# Nanobody contacts on the dynein light chain roadblock of *Diacronema lutheri*

The target is the dynein light chain roadblock from the alga *Diacronema lutheri*, a small subunit of the dynein motor; the chain shown may be one domain of it. The binder is a nanobody, a single antibody domain that contacts its target mainly through three loops, CDR1 to CDR3.

Target: MSTEIEETVKRLTSFKGVKGLFVINQDGIPIRYTFEPELVTHYAALVHQLVNQTRAIVRELDSTDDLVTLRVRSKNHELIIAPEKEYCMCVVHIPDVTHD

Starting binder: QVQLQESGGGLVQPGGSLRLSCAASGFTINDYIMGWFRQAPGKEREFVAASVVIFGLTNYADSVKGRFTISTDNAKNTVYLQMNSLNSGDTAVYYCAAEDWLNPKSPGPYEYDYWGQGTQVTVSS

Computed backbone of the complex, before any changes:
């Protein structure tokens, strides 16, 4: 893992509530990540399926539109997913509990 | 090349509001951490707010939490700072800054790659 990846991890995890991140390619393979390999492989497969289905829904509703961001908020955390043309970026985030 | 142009500064009464804009060119803000900093006369430049634009992640200095909001308009490639409930301690030159979070050139949290010229905000009665 290069020093540049370590600096990127430090930069993004310095934001409030960020627990980690990963990047997957068009085939759902993690190419950049901050989690253990077994955990990130599981996350990547699930996120890849979700993004593909969600993108299809958006395009079916309006064929000139595209999915920009997907947020999955559960009881304990949030997945923030930013699909791009060649890759998909995902952040695992603990939302600010103040909500105010 | 890369340019950041701030605007929207001015004179405002205590308790008032201003909205600063930072128009970016030469890069897409969605790929960057966009930040606002300020420098009052005789003081060091201090962090105000930042956003990892693509993820919508934000950080604020304690002195501005609840009063200031960073936001973006990707279509205009522009970052905003909405400043509410202004007080005399907010008087400063405000700077927009940008950093490539994927390939940071400096390891420090406030060592951004690109900086704007600044816009003056003055809070006085």
């Amino acid at each position: 893992m290069s020093t540049e990846i370590e600096e990127t991890v430090k930069r993004l995890t310095s934001f409030k509530g960020v627990k980690g991140l990963f990047v997957i390619n068009q085939d759902g393979i993690p190419i950049r990540y901050t989690f253990e390999p077994e955990l990130v492989t599981h996350y990547a497969a699930l996120v890849h399926q979700l993004v593909n289905q969600t993108r299809a829904i958006v395009r079916e509703l309006d064929s000139t539109d595209d999915l920009v961001t997907l947020r999955v908020r559960s009881k304990n955390h949030e997945l923030i997913i930013a699909p791009e043309k060649e890759y998909c970026m995902c952040v695992v985030h603990i939302p600010d509990v103040t909500h105010d | 090349q890369v340019q950041l142009q701030e605007s929207g500064g001015g004179l405002v009464q205590p308790g008032g509001s201003l909205r600063l804009s930072c128009a970016a060119s030469g890069f897409t803000i969605n790929d960057y951490i966009m930040g606002w900093f300020r420098q009052a006369p005789g003081k060091e430049r201090e962090f105000v707010a930042a956003s990892v634009v693509i993820f919508g992640l934000t950080n604020y200095a304690d002195s501005v939490k609840g009063r200031f909001t960073i936001s973006t308009d990707n279509a205009k490639n522009t970052v905003y700072l909405q400043m509410n409930s202004l007080n005399s301690g907010d008087t400063a030159v405000y700077y927009c800054a940008a950093e490539d979070w994927l390939n940071p050139k400096s390891p420090g949290p406030y060592e951004y790659d690109y900086w704007g010229q600044g816009t003056q905000v003055t809070v006085s009665s």

No measured affinities support what follows: the structures and the binding outcomes alike are computed. Residues are numbered sequentially along each chain shown.

## The site and the starting interface

The modelled site on the target combines a helix (E7, T8, R11, L12, S14), the turn after it (F15, K16, V18) and neighbouring strands (I80, A82, M89, V91, H93). Its middle is greasy, while its edges carry charge: R11 and K16 are basic, E7 and E84 acidic.

In the starting binder, CDR2 covers much of the greasy part. A50, V52, L57 and N59 all lie against the target's F15, F55 reaches the strands, and I54 sits by A82 and E84. In CDR1, I33 rests on R11 and F15. In CDR3, E99 forms a salt bridge with R11, W101 lies over T8, L12 and M89, and P107 sits against E7.

## CDR2 beside F15 and R71

The first replacement is N59M, in CDR2. The N59M variant shows poorer predicted binding, so the baseline stays as it is. In the baseline, the N59 side chain hydrogen-bonds to the target backbone at S14 and K16 and lies against F15. With M59, the model settles on no reliable placement, so no new contacts can be read. A likely reason is that methionine's side chain cannot replace those hydrogen bonds.

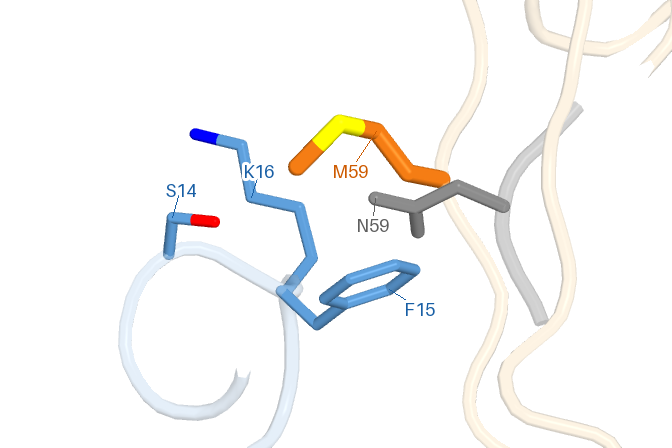
Close-up of N59M near the target's S14, F15 and K16, with the old side chain in gray, the new one in orange and the target's residues in blue. The close-ups each come from a single predicted structure, whose polar contacts are dashed; the description keeps to bonds found in a majority of the models.

The next design carries G56S, also in CDR2. For this binder, G56S is predicted to be binding-neutral, and it is not carried forward. G56 only grazes the target's R71, and S56 does the same. The small hydroxyl group probably adds little because the position is so lightly engaged.

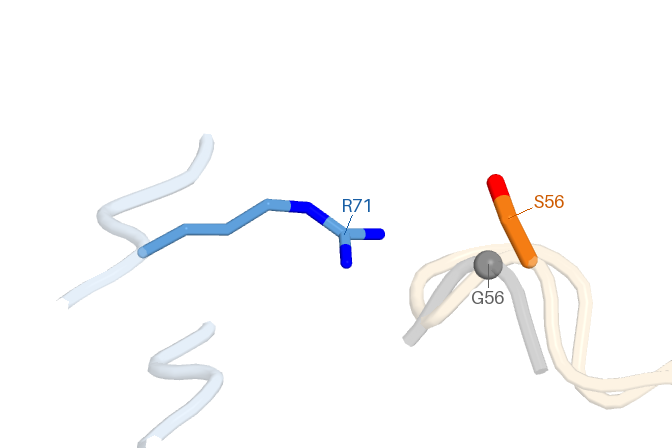
Close-up of G56S near the target's R71.

## CDR3 along the helix

E99K changes a CDR3 residue that faces the helix. With it, the binder is predicted to end up binding worse, and the baseline is kept. E99 lies against the target's R11 and forms a salt bridge with it; K99 has no dependable modelled pose. The reversal of charge is the probable cause, since lysine and R11 are both positive and should repel each other.

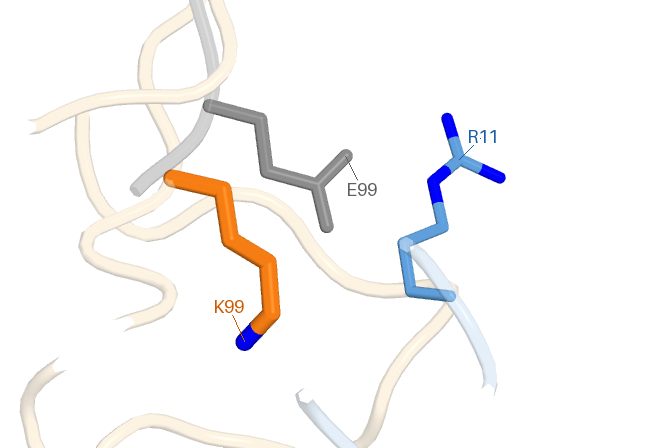
Close-up of E99K near the target's R11.

N103Y places an aromatic ring further along CDR3. The variant shows essentially unchanged predicted binding, and the baseline remains in place. N103 makes only slight contact with the target's E4, whereas Y103 lies firmly against it. Elsewhere, binder residues I54, F55 and L102 gain contacts with the target's T69, L12 and E84 respectively. The contacts alone do not explain why this larger interface brings no predicted gain.

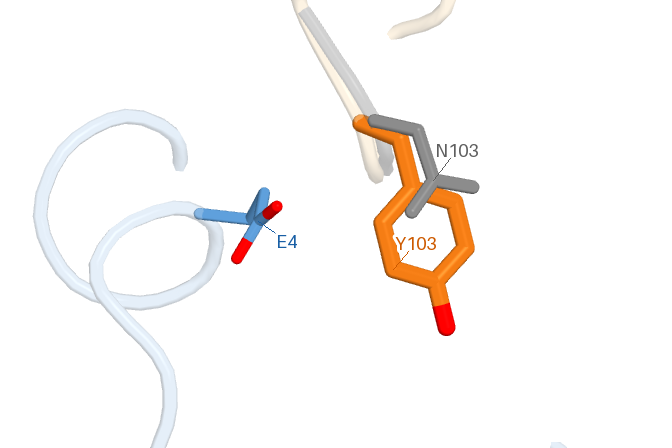
Close-up of N103Y near the target's E4, with the old binder laid onto the new pose.

## Between F15 and the helix

V52L enlarges a greasy CDR2 side chain. For this binder, V52L is predicted to leave binding about as it was, and V52 is retained. Both side chains rest on the target's L12 and F15. Around them, E99 gains a hydrogen bond to T8, while F55 loses its contact with A82 and N59 loses its hydrogen bonds to the backbone of S14 and K16. These gains and losses may roughly offset each other.

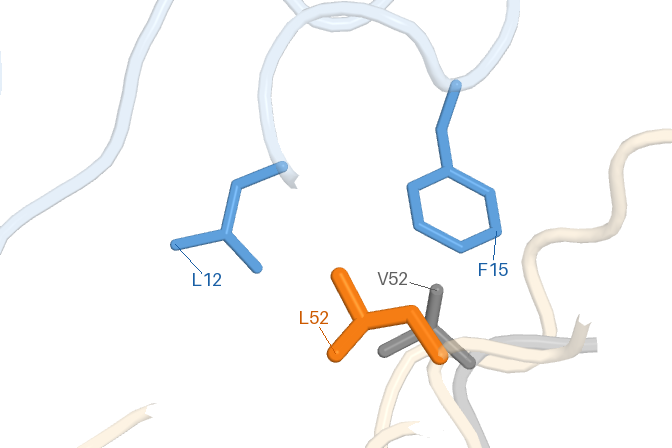
Close-up of V52L near the target's L12 and F15.

P107S exchanges a CDR3 proline for a small polar residue. As for P107S, the binder is expected to bind about as well as before, and the baseline does not change. P107 sits against the target's E7, while S107 merely brushes it; I54 gains a contact with T69. The contact with E7 therefore seems to contribute little.

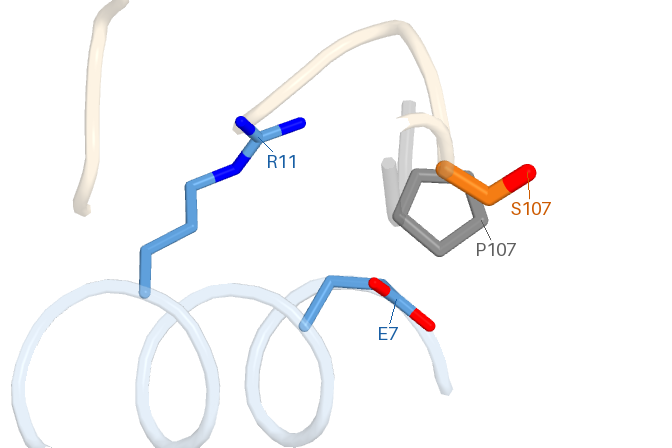
Close-up of P107S near the target's E7 and R11, with the old binder laid onto the new pose.

T58I changes a polar CDR2 residue to a greasy one. The T58I variant shows better predicted binding and becomes the new baseline. T58 grazes the target's F15; I58 grazes both F15 and K16. Greater greasy surface beside F15 may help, but such light contacts explain the improvement only in part.

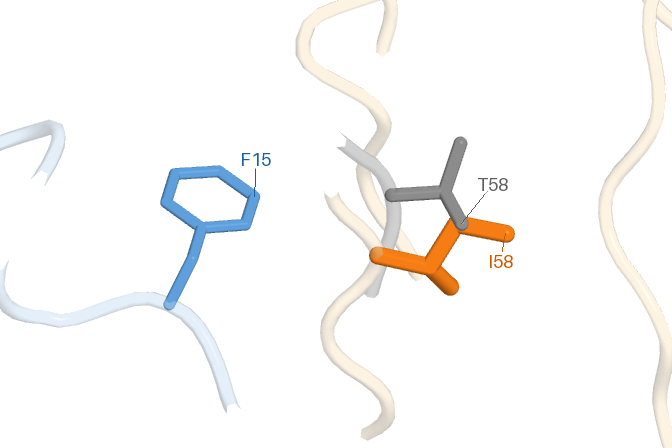
Close-up of T58I near the target's F15.

## CDR2 across F15 and the strands

N59W returns to the asparagine beside F15, now with a large aromatic side chain. For this binder, N59W is predicted to hinder binding severely, so N59 stays. The baseline residue again bonds to the backbone of the target's S14 and K16 and touches F15, while W59 finds no trustworthy placement. Tryptophan is much bulkier than asparagine, and the space here is probably too small for it.

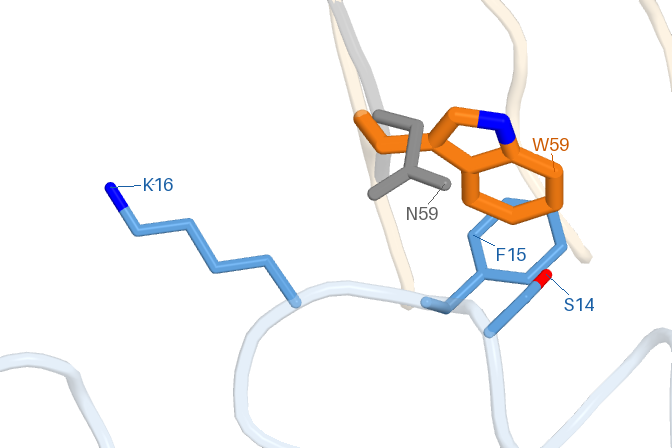
Close-up of N59W near the target's S14, F15 and K16, with the variant laid onto the earlier design's pose.

L57Y concerns the CDR2 leucine that lies against F15, V18 and H93 of the target. With this replacement, the binder is predicted to end up binding far worse, and the baseline is unchanged. Y57 has no reliable pose, so none of the leucine's contacts can be assumed to survive. Tyrosine is larger than leucine and carries a polar hydroxyl group, a probable mismatch for this largely greasy surface.

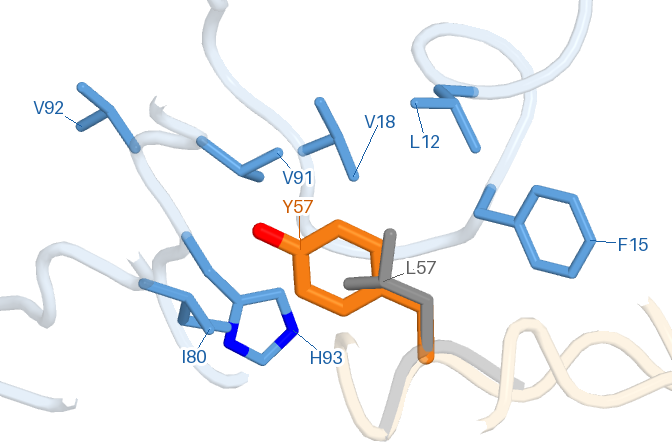
Close-up of L57Y near the target's L12, F15, V18, I80, V91, V92 and H93, with the variant laid onto the earlier design's pose.

S51D introduces a negative charge into CDR2. The S51D variant shows predicted binding much like the baseline's, and is not adopted. S51 touches the target's F15 only lightly, and D51 keeps no lasting contact with the target. In CDR3, P104 gains a contact with E4. Since S51 contributes so little contact, its loss probably matters little.

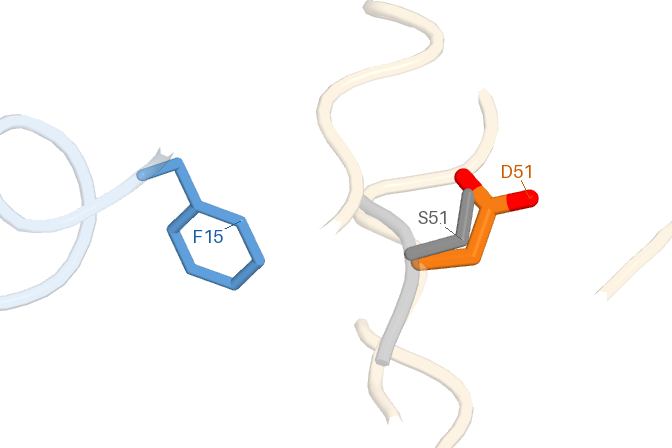
Close-up of S51D near the target's F15.

I54S shortens a greasy side chain at the tip of CDR2. For this binder, I54S is predicted to harm binding badly, and I54 is kept. In the current baseline, I54 rests on the target's T69. S54 gives no dependable pose. Serine is probably too small to fill the space that isoleucine occupies.

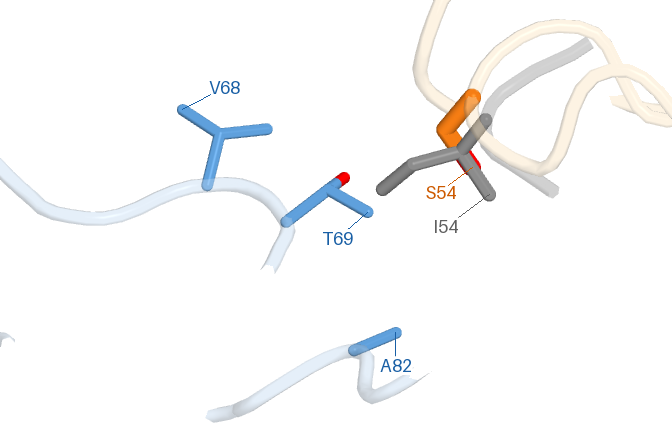
Close-up of I54S near the target's V68, T69 and A82.

L57I keeps position 57 greasy and nearly the same size. As for L57I, the binder is nonetheless predicted to bind worse, and the baseline stays. L57 touches the target's F15, V18 and H93, whereas I57 has no confidently modelled position. Because isoleucine matches leucine in size and greasiness, the difference probably lies in shape: isoleucine branches closer to the backbone.

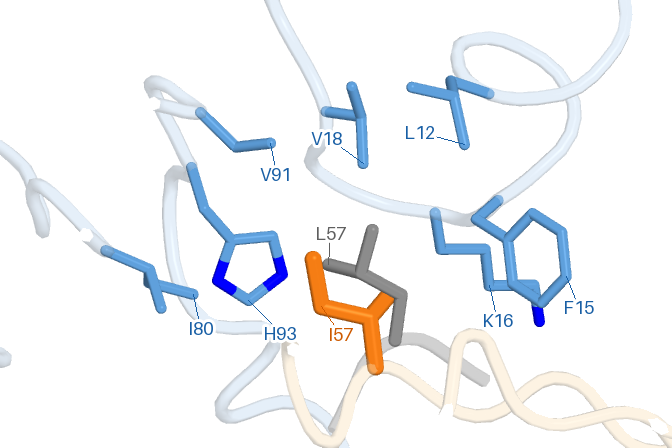
Close-up of L57I near the target's L12, F15, K16, V18, I80, V91 and H93.

## CDR3 over T8 and L12

W101Y exchanges one CDR3 aromatic residue for a smaller one. The W101Y variant shows far better predicted binding and becomes the new baseline. Both residues form a backbone hydrogen bond to the target's T8 and lie against T8 and L12. W101 also touches M89, a contact that Y101 gives up, while L57 gains one with V91. Tyrosine's smaller ring may fit more easily, though the contacts do not account for so large an effect.

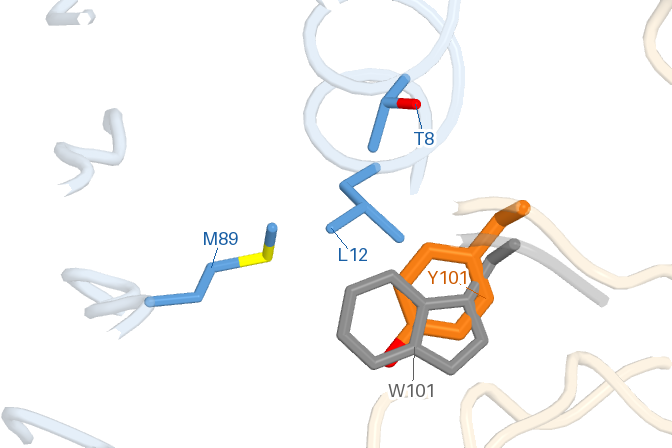
Close-up of W101Y near the target's T8, L12 and M89.

P107H revisits the CDR3 proline with a larger, polar ring. For this binder, P107H is predicted to be neutral, and P107 remains. In the present baseline, neither P107 nor H107 holds a steady contact with the target. Nearby, Y101 gains a hydrogen bond to E84 and L102 a contact with E84, while I33 loses its contact with F15. A side chain that holds no steady contact would be expected to have little direct effect.

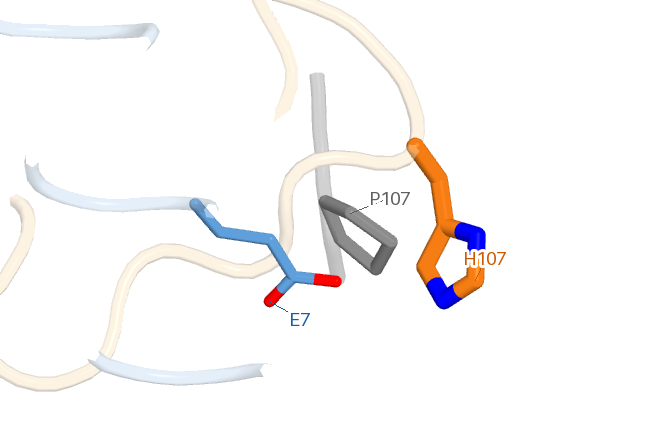
Close-up of P107H near the target's E7.

## The CDR2 tip at V68 to E84

I54R puts a long, positively charged side chain at the tip of CDR2. With I54R, the binder is predicted to end up binding better, and this design becomes the new baseline. I54 rests on the target's T69 and A82. R54 contacts V68 and A82, hydrogen-bonds to the backbone of V68 and P83, and forms a salt bridge with E84. Elsewhere, P104 gains contacts with E4 and E7, L57 loses V91, and N59 loses its hydrogen bond to S14. The attraction between R54 and the acidic E84 is a plausible source of the gain.

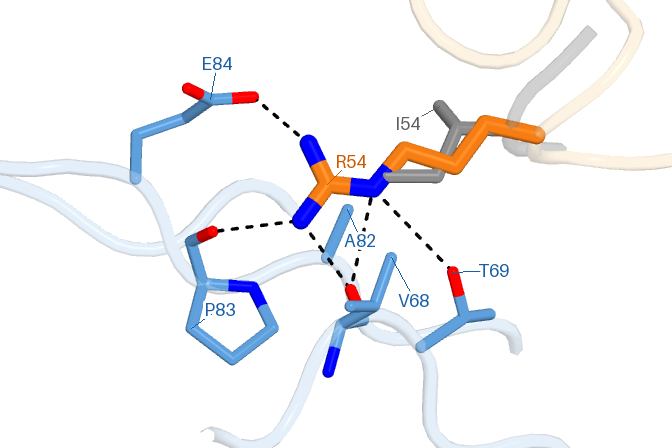
Close-up of I54R near the target's V68, T69, A82, P83 and E84.

## CDR3 and CDR1 around R11

Y110W enlarges an aromatic residue in CDR3. The Y110W variant shows no real change in predicted binding, and the baseline is retained. Y110 lies against the target's R11; W110 spreads over K10, R11 and S14, and L102 gains a contact with M89. The contacts do not show why this wider coverage fails to help.

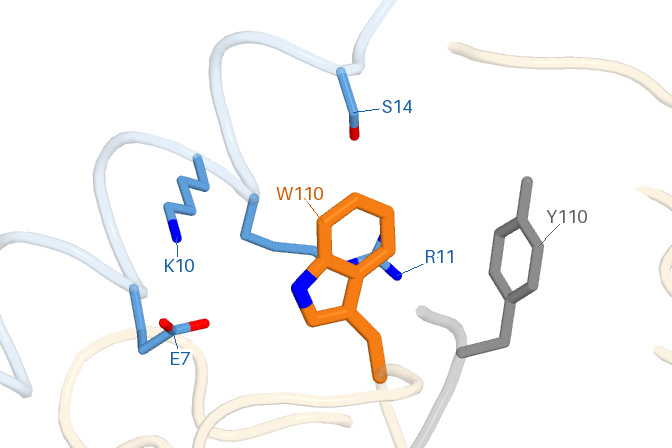
Close-up of Y110W near the target's E7, K10, R11 and S14, with the old binder laid onto the new pose.

I33L makes a subtle change of shape in CDR1. For this binder, I33L is predicted to hinder binding, so I33 stays. I33 touches the target's R11 and F15, but L33 keeps only F15. Y112 also loses its hydrogen bond to R11, although N59 gains one to the backbone of S14 and the backbone of S106 gains one to R11. Weaker engagement of R11 by I33 and Y112 is the likelier explanation.

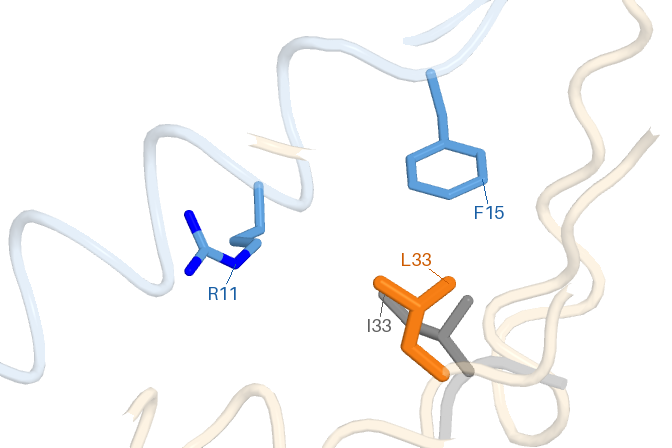
Close-up of I33L near the target's R11 and F15.

Y101G removes the side chain at the CDR3 position above T8 and L12. As for Y101G, the binder is predicted to bind far worse, and the baseline is kept. G101 retains the backbone hydrogen bond to the target's T8 but loses the side-chain contacts with T8 and L12. L102 gains a contact with L12, while E99 loses its contact with R11 and P104 its contact with E7. The missing aromatic ring probably matters most, as the backbone bond alone does not preserve the predicted binding.

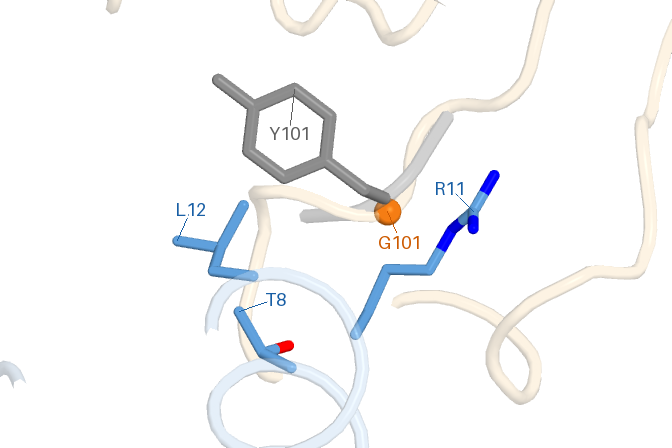
Close-up of Y101G near the target's T8, R11 and L12.

## The resulting complex

The best design is the starting binder with T58I, W101Y and I54R. It is predicted to bind far better than the start, and its modelled interface is a confident one.

Best binder: QVQLQESGGGLVQPGGSLRLSCAASGFTINDYIMGWFRQAPGKEREFVAASVVRFGLINYADSVKGRFTISTDNAKNTVYLQMNSLNSGDTAVYYCAAEDYLNPKSPGPYEYDYWGQGTQVTVSS

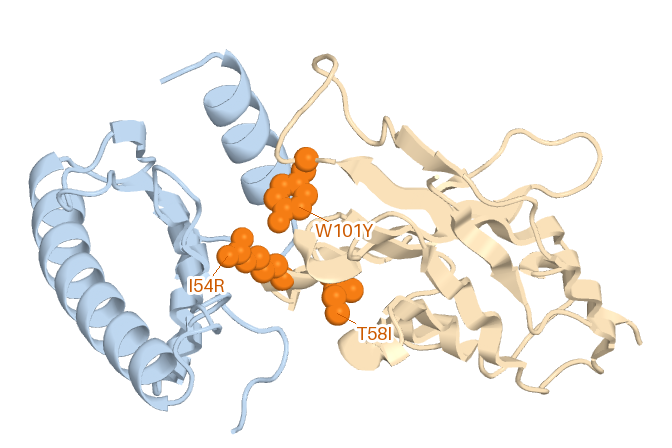
The whole final complex, with the target in pale blue, the binder in pale orange and the side chains that differ from the start shown as orange spheres.

## What this target wants from a binder

The predictions favor a greasy CDR2 surface over F15 and the strands, framed by well-placed charges. Position 57 carries much of that surface and favors leucine: both a larger polar ring and a differently branched side chain of equal size are predicted to do worse. Position 58 favors isoleucine over threonine, though its light contacts leave the reason uncertain. Position 33 favors isoleucine, which touches both F15 and R11.

Position 59 favors asparagine, compact and able to hydrogen-bond to the target's backbone. Methionine and tryptophan are both predicted to do worse there. The bonds themselves are not the whole story, because V52L loses them without a clear predicted penalty.

Charge matters at the edges. Position 99 favors an acid facing R11, and a lysine there is best avoided. Position 54 favors a long side chain: arginine, which can reach E84, is predicted to surpass isoleucine, while serine does far worse.

Position 101 favors an aromatic side chain over T8 and L12, with tyrosine predicted well ahead of tryptophan, and glycine is to be avoided. By contrast, the replacements tried at positions 51, 52, 56, 103, 107 and 110 change little in prediction, even where they add contacts. On this target, then, a suitable side chain at a central position appears to count for more than extra contact at the rim.